Shaping a minibinder against a helix-turn-helix protein

The surface this binder covers is a patch of helix and loop, with leucines and aromatic rings lying among charged side chains. It belongs to a helix-turn-helix domain-containing protein from Rhodobacterales, and the 76-residue minibinder meets it with two helices.

The target sequence is MNKPANTDRARPFLDIAERIQWHRQIVGLTQKQYAQSILTKRSAFSLWEAGTHRLSLNGALAIHRKYGLTLDFLYLGDSDALPMTLRNAWLEDHPAYPVRAIQPDEIKHGGGDSRS

The starting binder is SLKDLLAYLQEEFQGLIAEFQAYAEAGEDAKIVGDVRAQVYALAFVIDALIEHIREGGPDNLDEFLEFLKKKIAAQ

Predicted structure:
């Protein structure tokens, strides 16, 4: 017996899910509309975007055929082979993670009175 | 069991993705990175076929799954 609400603590495919969600937001579609556009059941797409289920290969190919996203991007996060417009949009829209590069401590530590 | 195999292959899939990302960030040779990429795609195909075989009530038997997989490959 499954406990779906309490068992979705693991999202092993979250990186893939984030790239799918990013693109869906780019094209401005709901999960239902996006799933329809790639001829996929909304329920399957929702699980892919939740990160609990791996994007199937047929699903990845359907996204590729419809929108030009590459399997390299979807599965691996590699944007080099994306069509240039999508690649530029990903690099411009990909959120910076301030925790790594721009922490308040990092900024304060490098502040103007660094000589002391 | 084939369900045990499925769980094992999903773990391998996650490991290959992590390996690809590490090699790409390190600037490893393109052939090495490309080999890992090809393994990710091949494993994705195998995992999908295994899920289908289990979902369709296929026998819990490796030889039967391999025959199913062989048919899937031939249909590409």
């Amino acid at each position: 017996m499954n406990k779906p609400a309490n068992t979705d603590r693991a999202r092993p495919f979250l990186d893939i899910a984030e790239r799918i969600q990013w693109h869906r937001q780019i094209v401005g579609l709901t999960q239902k509309q996006y799933a329809q556009s790639i001829l996929t059941k909304r329920s399957a797409f929702s699980l892919w975007e939740a990160g609990t289920h791996r994007l199937s290969l047929n699903g990845a190919l359907a996204i590729h055929r419809k929108y030009g996203l590459t399997l390299d991007f979807l599965y691996l996060g590699d944007s080099d082979a994306l069509p240039m417009t999508l690649r530029n949009a990903w690099l411009e829209d990909h959120p910076a993670y301030p925790v790594r590069a721009i922490q308040p401590d990092e900024i304060k530590h490098g502040g103007g009175d660094s000589r002391s | 069991s084939l369900k045990d195999l499925l769980a094992y292959l999903q773990e391998e899939f996650q490991g290959l993705i992590a390996e690809f990302q590490a090699y790409a960030e390190a600037g490893e040779d393109a052939k090495i990175v490309g080999d890992v990429r090809a393994q990710v795609y091949a494993l994705a195909f195998v995992i999908d076929a295994l899920i289908e075989h289990i979902r369709e009530g296929g026998p819990d038997n490796l030889d039967e799954f391999l025959e199913f997989l062989k048919k899937k490959i031939a249909a590409q």

All structures and binding outcomes here are computer predictions, not measurements. Each candidate makes one change to the best design so far, and only improvements are carried forward.

Would I47L bind the target more weakly than the starting design, or more strongly? Far more weakly, the prediction says. I47, on the binder's second helix, only grazes target R54, yet with leucine there is no reliable bound arrangement. So slight a contact does not explain the loss.

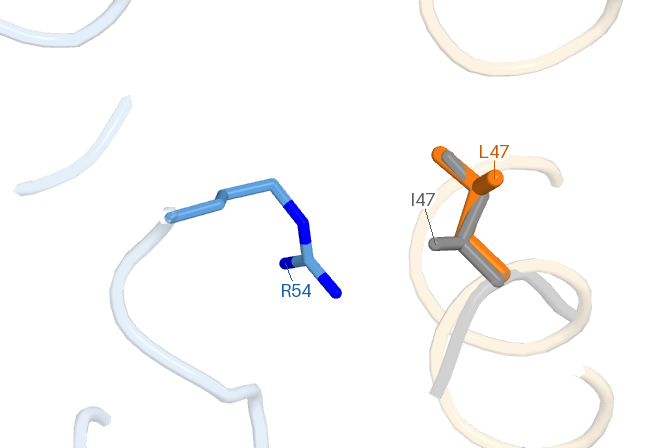
I47L overlaid on the earlier pose, with the old side chain in gray, the new one in orange and target R54 in blue. Each close-up shows one of several predicted models, with close polar atoms joined by dashes; the text follows the consensus of the predictions, so the two can differ.

If Q10V were built, would it beat the starting design? Probably not, as it is predicted to fall far short. Q10, on the binder's first helix, rests against target F13. Valine leaves the complex uncertain, perhaps because it is shorter and less suited to a helix.

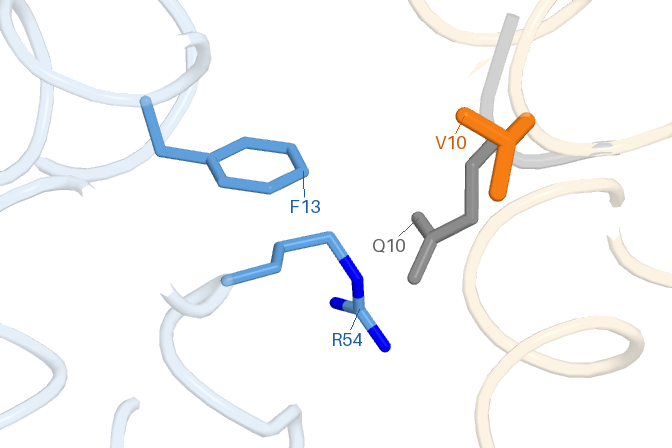
Q10V overlaid on the earlier pose, with target F13 and R54.

How does F13V alter the binder's recognition of the target? Predicted recognition worsens sharply. The binder's own F13, on the first helix, lies against target R54 and Y75, and valine yields no dependable pose. A broad ring probably covers these side chains as a small branched group cannot.

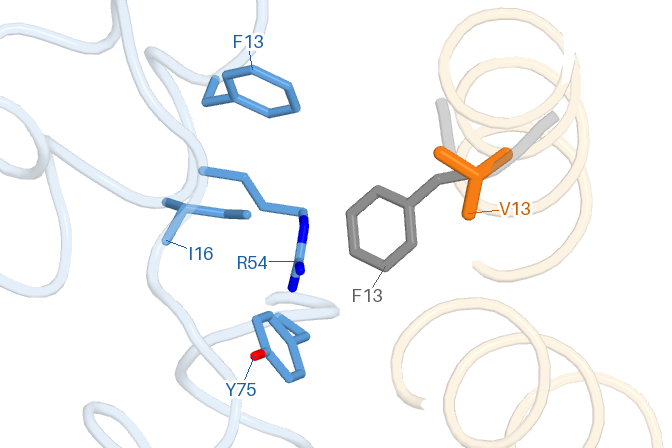
Binder change F13V overlaid on the earlier pose, with target F13, I16, R54 and Y75.

How does Q10K compare with the starting design? It is expected to underperform badly. Lysine is long enough to replace glutamine against target F13, but no clear complex emerges. Length alone seems insufficient, and a positive charge may be unwelcome near target R54.

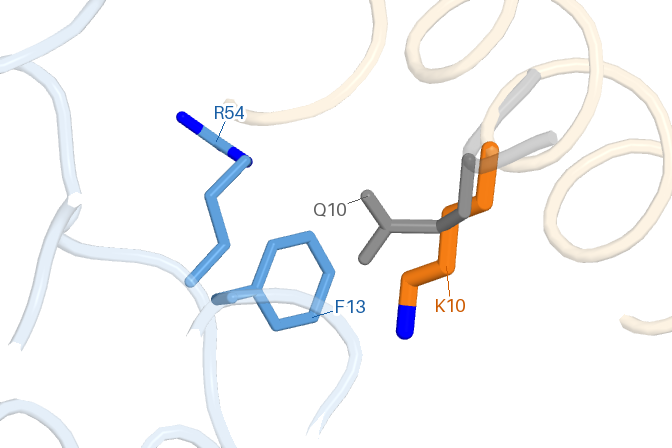
Q10K overlaid on the earlier pose, beside target F13 and R54.

Is it fair to say that K31E makes a better binder? No, the two are predicted to be about equal. Neither lysine nor glutamate at this second-helix position keeps a contact with the target, which likely explains why reversing the charge matters so little. K31 stays.

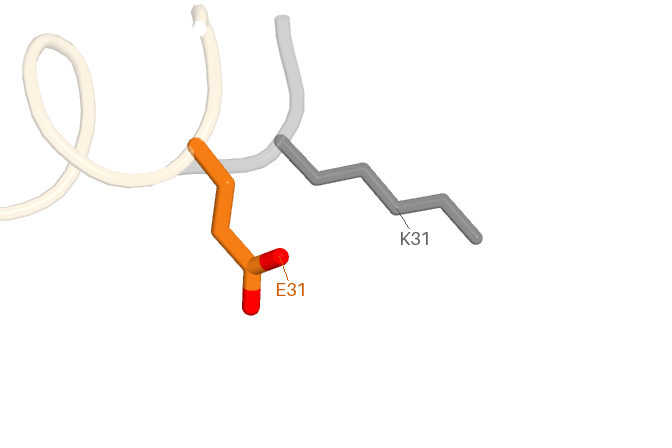
K31E, with no target residue close enough to be drawn.

Would F20K weaken binding or strengthen it? It is predicted to weaken it greatly. F20, on the binder's first helix, sits against target L76 and D78. Lysine could in principle pair with that aspartate, but the candidate has no trustworthy pose, suggesting that charge cannot replace the ring's packing.

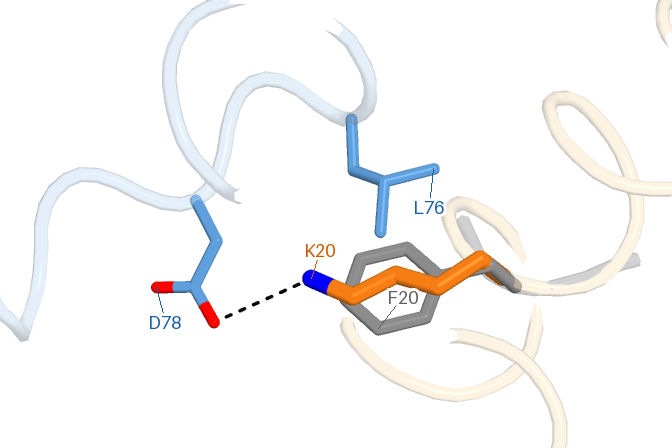
F20K with target L76 and D78.

Assuming F20Y were made, would it outdo the starting design? Most likely yes, and by a wide predicted margin. Tyrosine preserves the contact with target L76 and adds a hydrogen bond to target D78. A ring tipped with a hydroxyl seems well matched to a spot where a greasy side chain adjoins an acidic one. Y20 is carried forward.

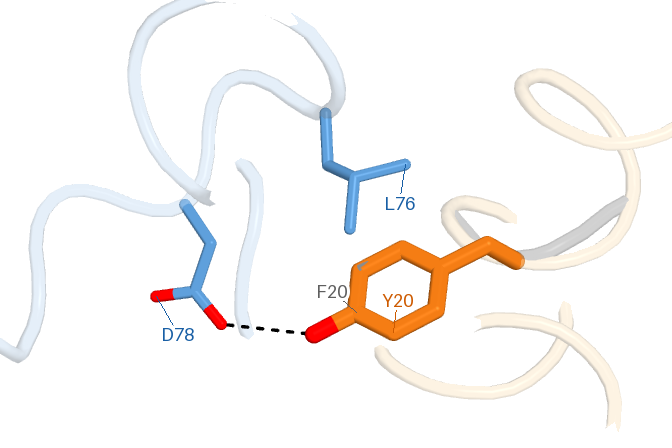
F20Y with target L76 and D78, the old binder overlaid on the new pose.

What does Y20L do to recognition of the target? Modelled recognition becomes far worse than in the best design so far, with no settled pose. Leucine is hydrophobic, but it cannot make tyrosine's hydrogen bond to target D78 and probably covers target L76 less well than a ring.

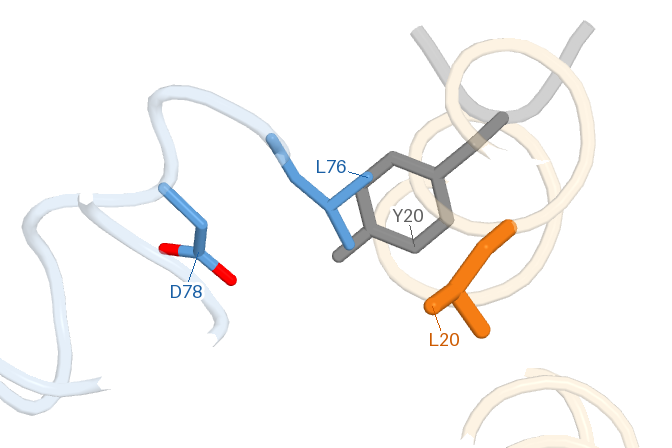
Y20L with target L76 and D78.

How does Q14N measure up against the best design so far? It is predicted to outperform it. On the binder's first helix, both amides hydrogen bond to the backbone of target P12 and lean on target F13. The contacts do not explain the gain, though a shorter side chain may lose less freedom on binding. N14 is kept alongside Y20.

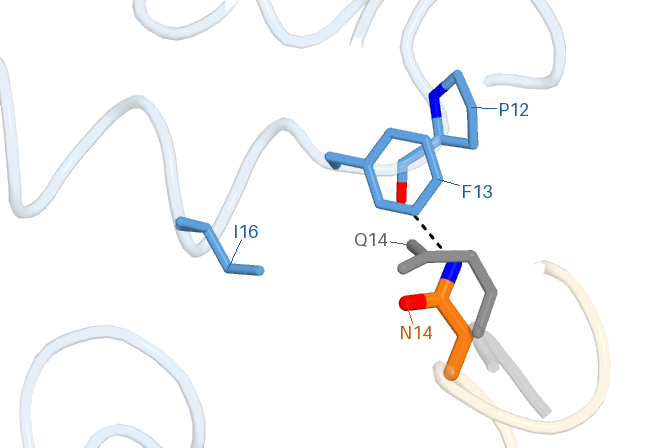
Q14N with target P12, F13 and I16.

Can R37L be called a better binder? No, its predicted binding is far worse. R37, on the binder's second helix, forms a salt bridge with target D72 and also touches target L76. Leucine cannot supply that charge pairing, a likely reason the model finds no convincing complex.

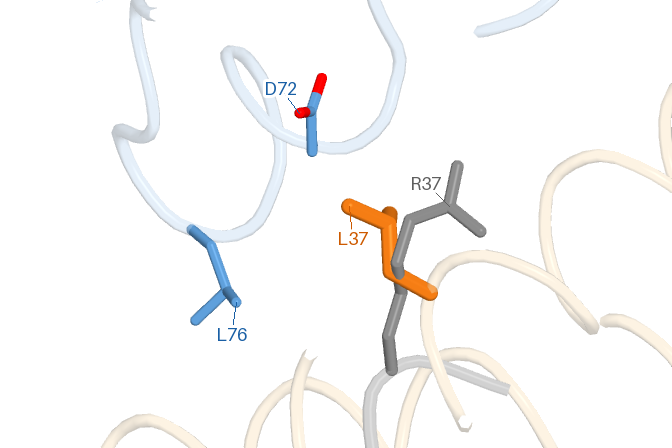
R37L with target D72 and L76.

Would D48W loosen the binder's hold or tighten it? The expected hold is far looser. D48, on the binder's second helix, makes a salt bridge with target R54, sits against S56 and hydrogen bonds to the backbone of L57. Tryptophan gives no reliable pose, plausibly because it removes the charge and crowds a site suited to a small polar group.

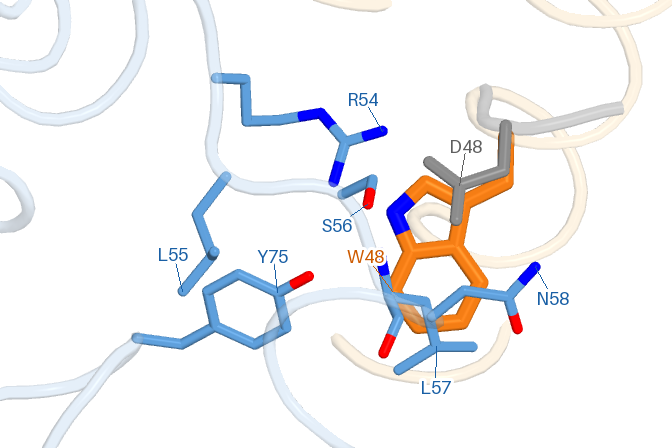
D48W overlaid on the earlier pose, with target residues including R54, S56 and L57.

If I17V were built, would it beat the best design so far? Yes, it is predicted to bind better. This first-helix position touches target L76 both before and after. Valine is one carbon smaller and may fit more comfortably, although the contacts reveal no difference. V17 joins N14 and Y20.

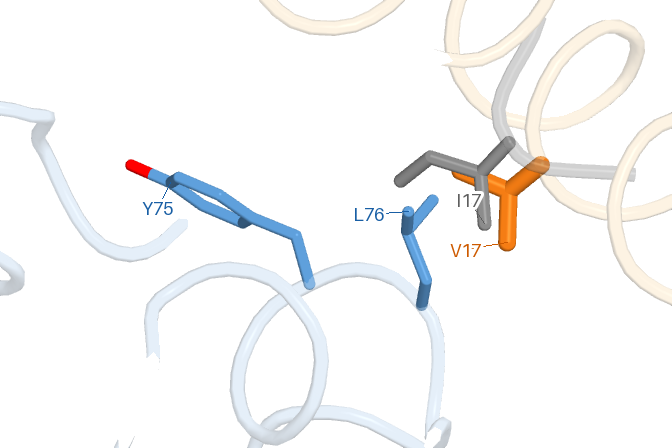
I17V with target Y75 and L76.

How does F13Q affect the way the binder recognises the target? Computed recognition is much poorer. Where the binder's phenylalanine lies against target R54 and Y75, glutamine merely brushes R54. Binder Q10 also loses a hydrogen bond to R54 that it makes in the best design so far, while binder Y41 gains one to the backbone of target L71. As with valine, the missing ring is the likely problem.

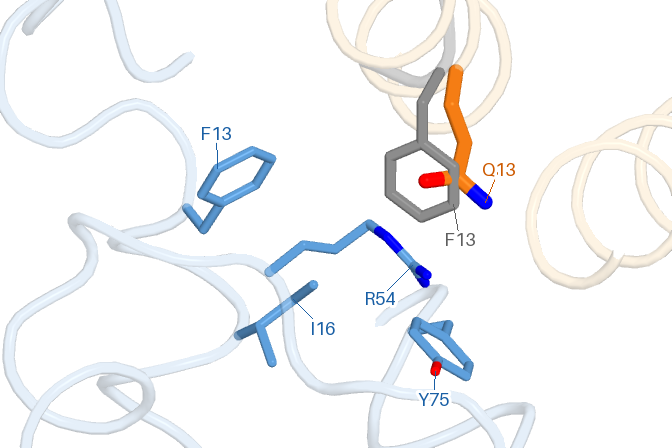
Binder change F13Q with target F13, I16, R54 and Y75.

How does Q10R fare against the best design so far? It is predicted to do far worse, and its placement is uncertain. Glutamine touches target F13 and hydrogen bonds to target R54, whereas arginine would bring like charges together. Taken with valine and lysine, this suggests a preference for a neutral, polar side chain.

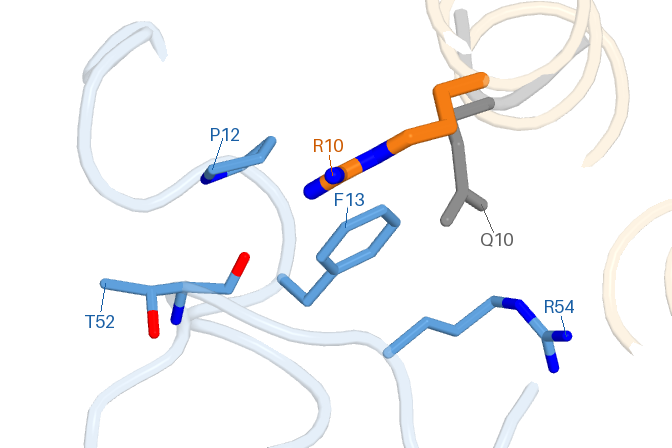
Q10R overlaid on the earlier pose, with target P12, F13, T52 and R54.

Would it be fair to call A44Y an improvement? No, it is expected to bind far worse. A44, on the binder's second helix, nestles against target L57 and uses its backbone to hydrogen bond to target R54. Tyrosine produces no credible pose, probably because the helix lies too close to the target to admit a ring.

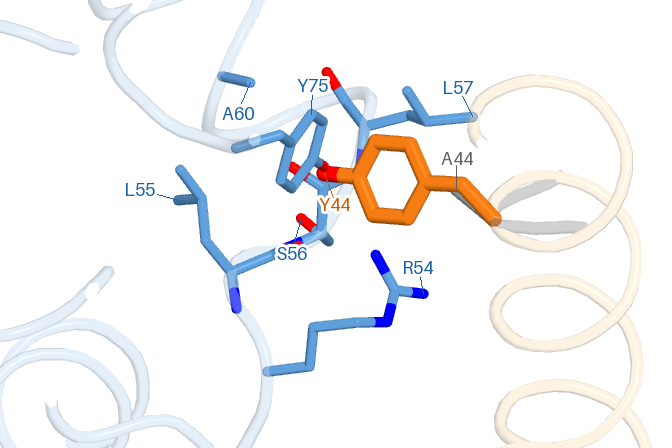
A44Y overlaid on the earlier pose, with target residues including R54, L57 and Y75.

Would E25L bind more weakly or more strongly? Probably neither, since predicted binding is roughly equal. E25, on the binder's first helix, has no lasting target contact, and leucine only skims target P98, outside the main patch. That touch appears to add little, and E25 stays.

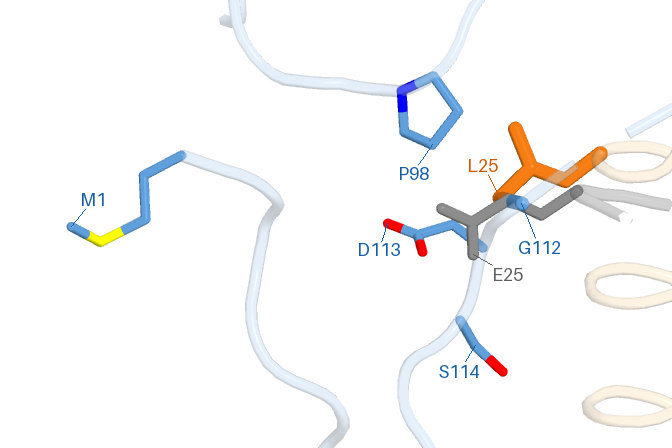
E25L with target M1, P98, G112, D113 and S114.

Assuming Y41N were made, would it surpass the best design so far? Probably not, as the prediction puts it far behind. Y41, on the binder's second helix, presses against target L71 and Y75 and hydrogen bonds to both the backbone and side chain of target D72. Asparagine makes only glancing contact with target L57, L71 and Y75. Binder R37 gains contact with target L76, and binder V40 and A44 with target Y75, but A44 loses its hydrogen bond to target R54. The new packing apparently cannot make up for tyrosine's reach.

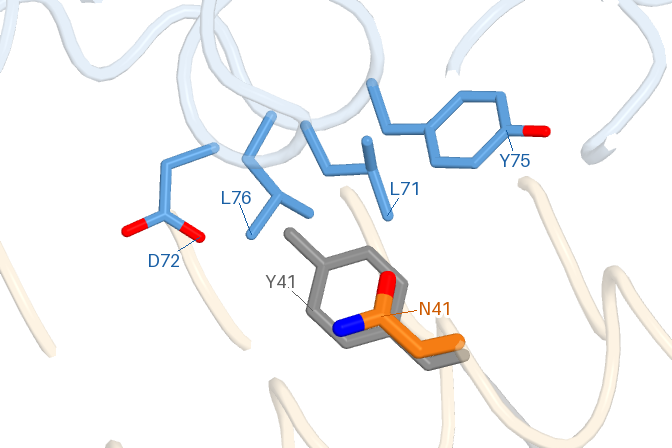
Y41N with target L71, D72, Y75 and L76.

How does V17F alter recognition? In the model it deteriorates severely. The binder's valine fits against target L76, while phenylalanine leaves no well-defined complex. Since valine also outranks isoleucine, space here is probably limited.

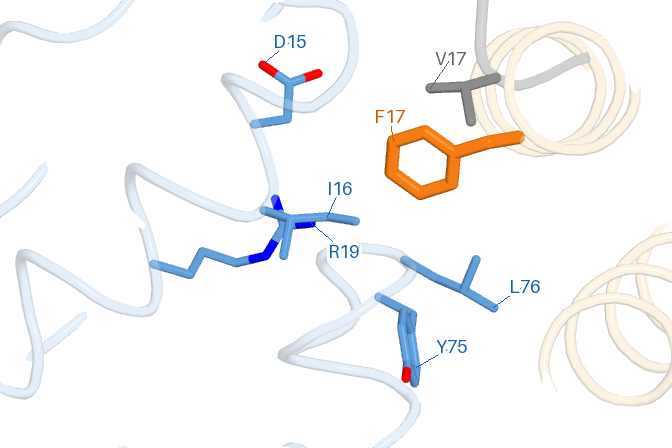
V17F with target D15, I16, R19, Y75 and L76.

Where does V17D stand relative to the best design so far? Far below it in predicted binding, with no dependable pose. Aspartate is close to valine in size, but burying a charge against target L76 is likely costly. Being small does not seem to be enough.

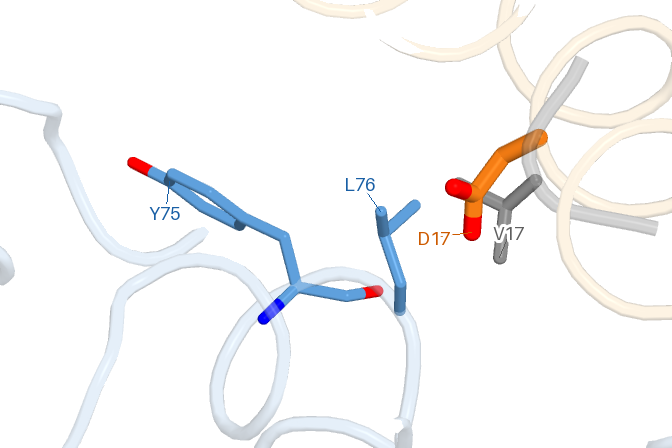
V17D overlaid on the earlier pose, with target Y75 and L76.

The best design overall carries Q14N, I17V and F20Y. It is predicted to bind far better than the start, and its interface is modelled with confidence. Its sequence is SLKDLLAYLQEEFNGLVAEYQAYAEAGEDAKIVGDVRAQVYALAFVIDALIEHIREGGPDNLDEFLEFLKKKIAAQ

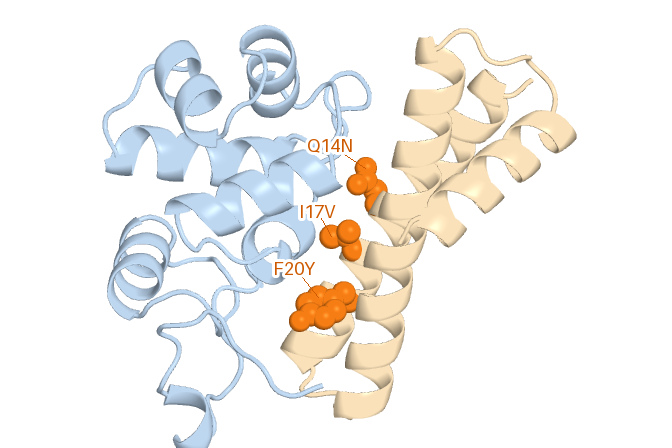
The final complex, with the target in pale blue, the binder in pale orange and the side chains that differ from the start as orange spheres.

On the binder's first helix, the predictions favor a phenylalanine at position 13 to cover target R54 and Y75, and a small hydrophobic residue at 17 against target L76. Position 20 does best with tyrosine, which combines packing against L76 with a hydrogen bond to target D78. Neutral amides serve the nearby polar groups: binder Q10 reaches target R54, N14 the backbone of target P12, and the untested Q21 the backbone of target L76.

On the second helix, they favor complementary charges, with binder R37 facing target D72 and binder D48 facing target R54. Between these, position 41 suits a tyrosine that both packs and hydrogen bonds, and 44 a very small side chain. Binder V40 and F45 add hydrophobic contact with target L76 and L57 respectively, though neither is varied here. Isoleucine is preferred to leucine at 47 for reasons the contacts leave open.

The predictions argue against removing the binder's rings at 13, 20 or 41, breaking either salt bridge, adding bulk at 17 or 44, and placing valine or a positive charge at 10 or a negative charge at 17. The changes at 25 and 31, away from the main patch, make little difference. What this target appears to want is closely sized packing over its leucines and rings, with a polar partner for each charged side chain among them.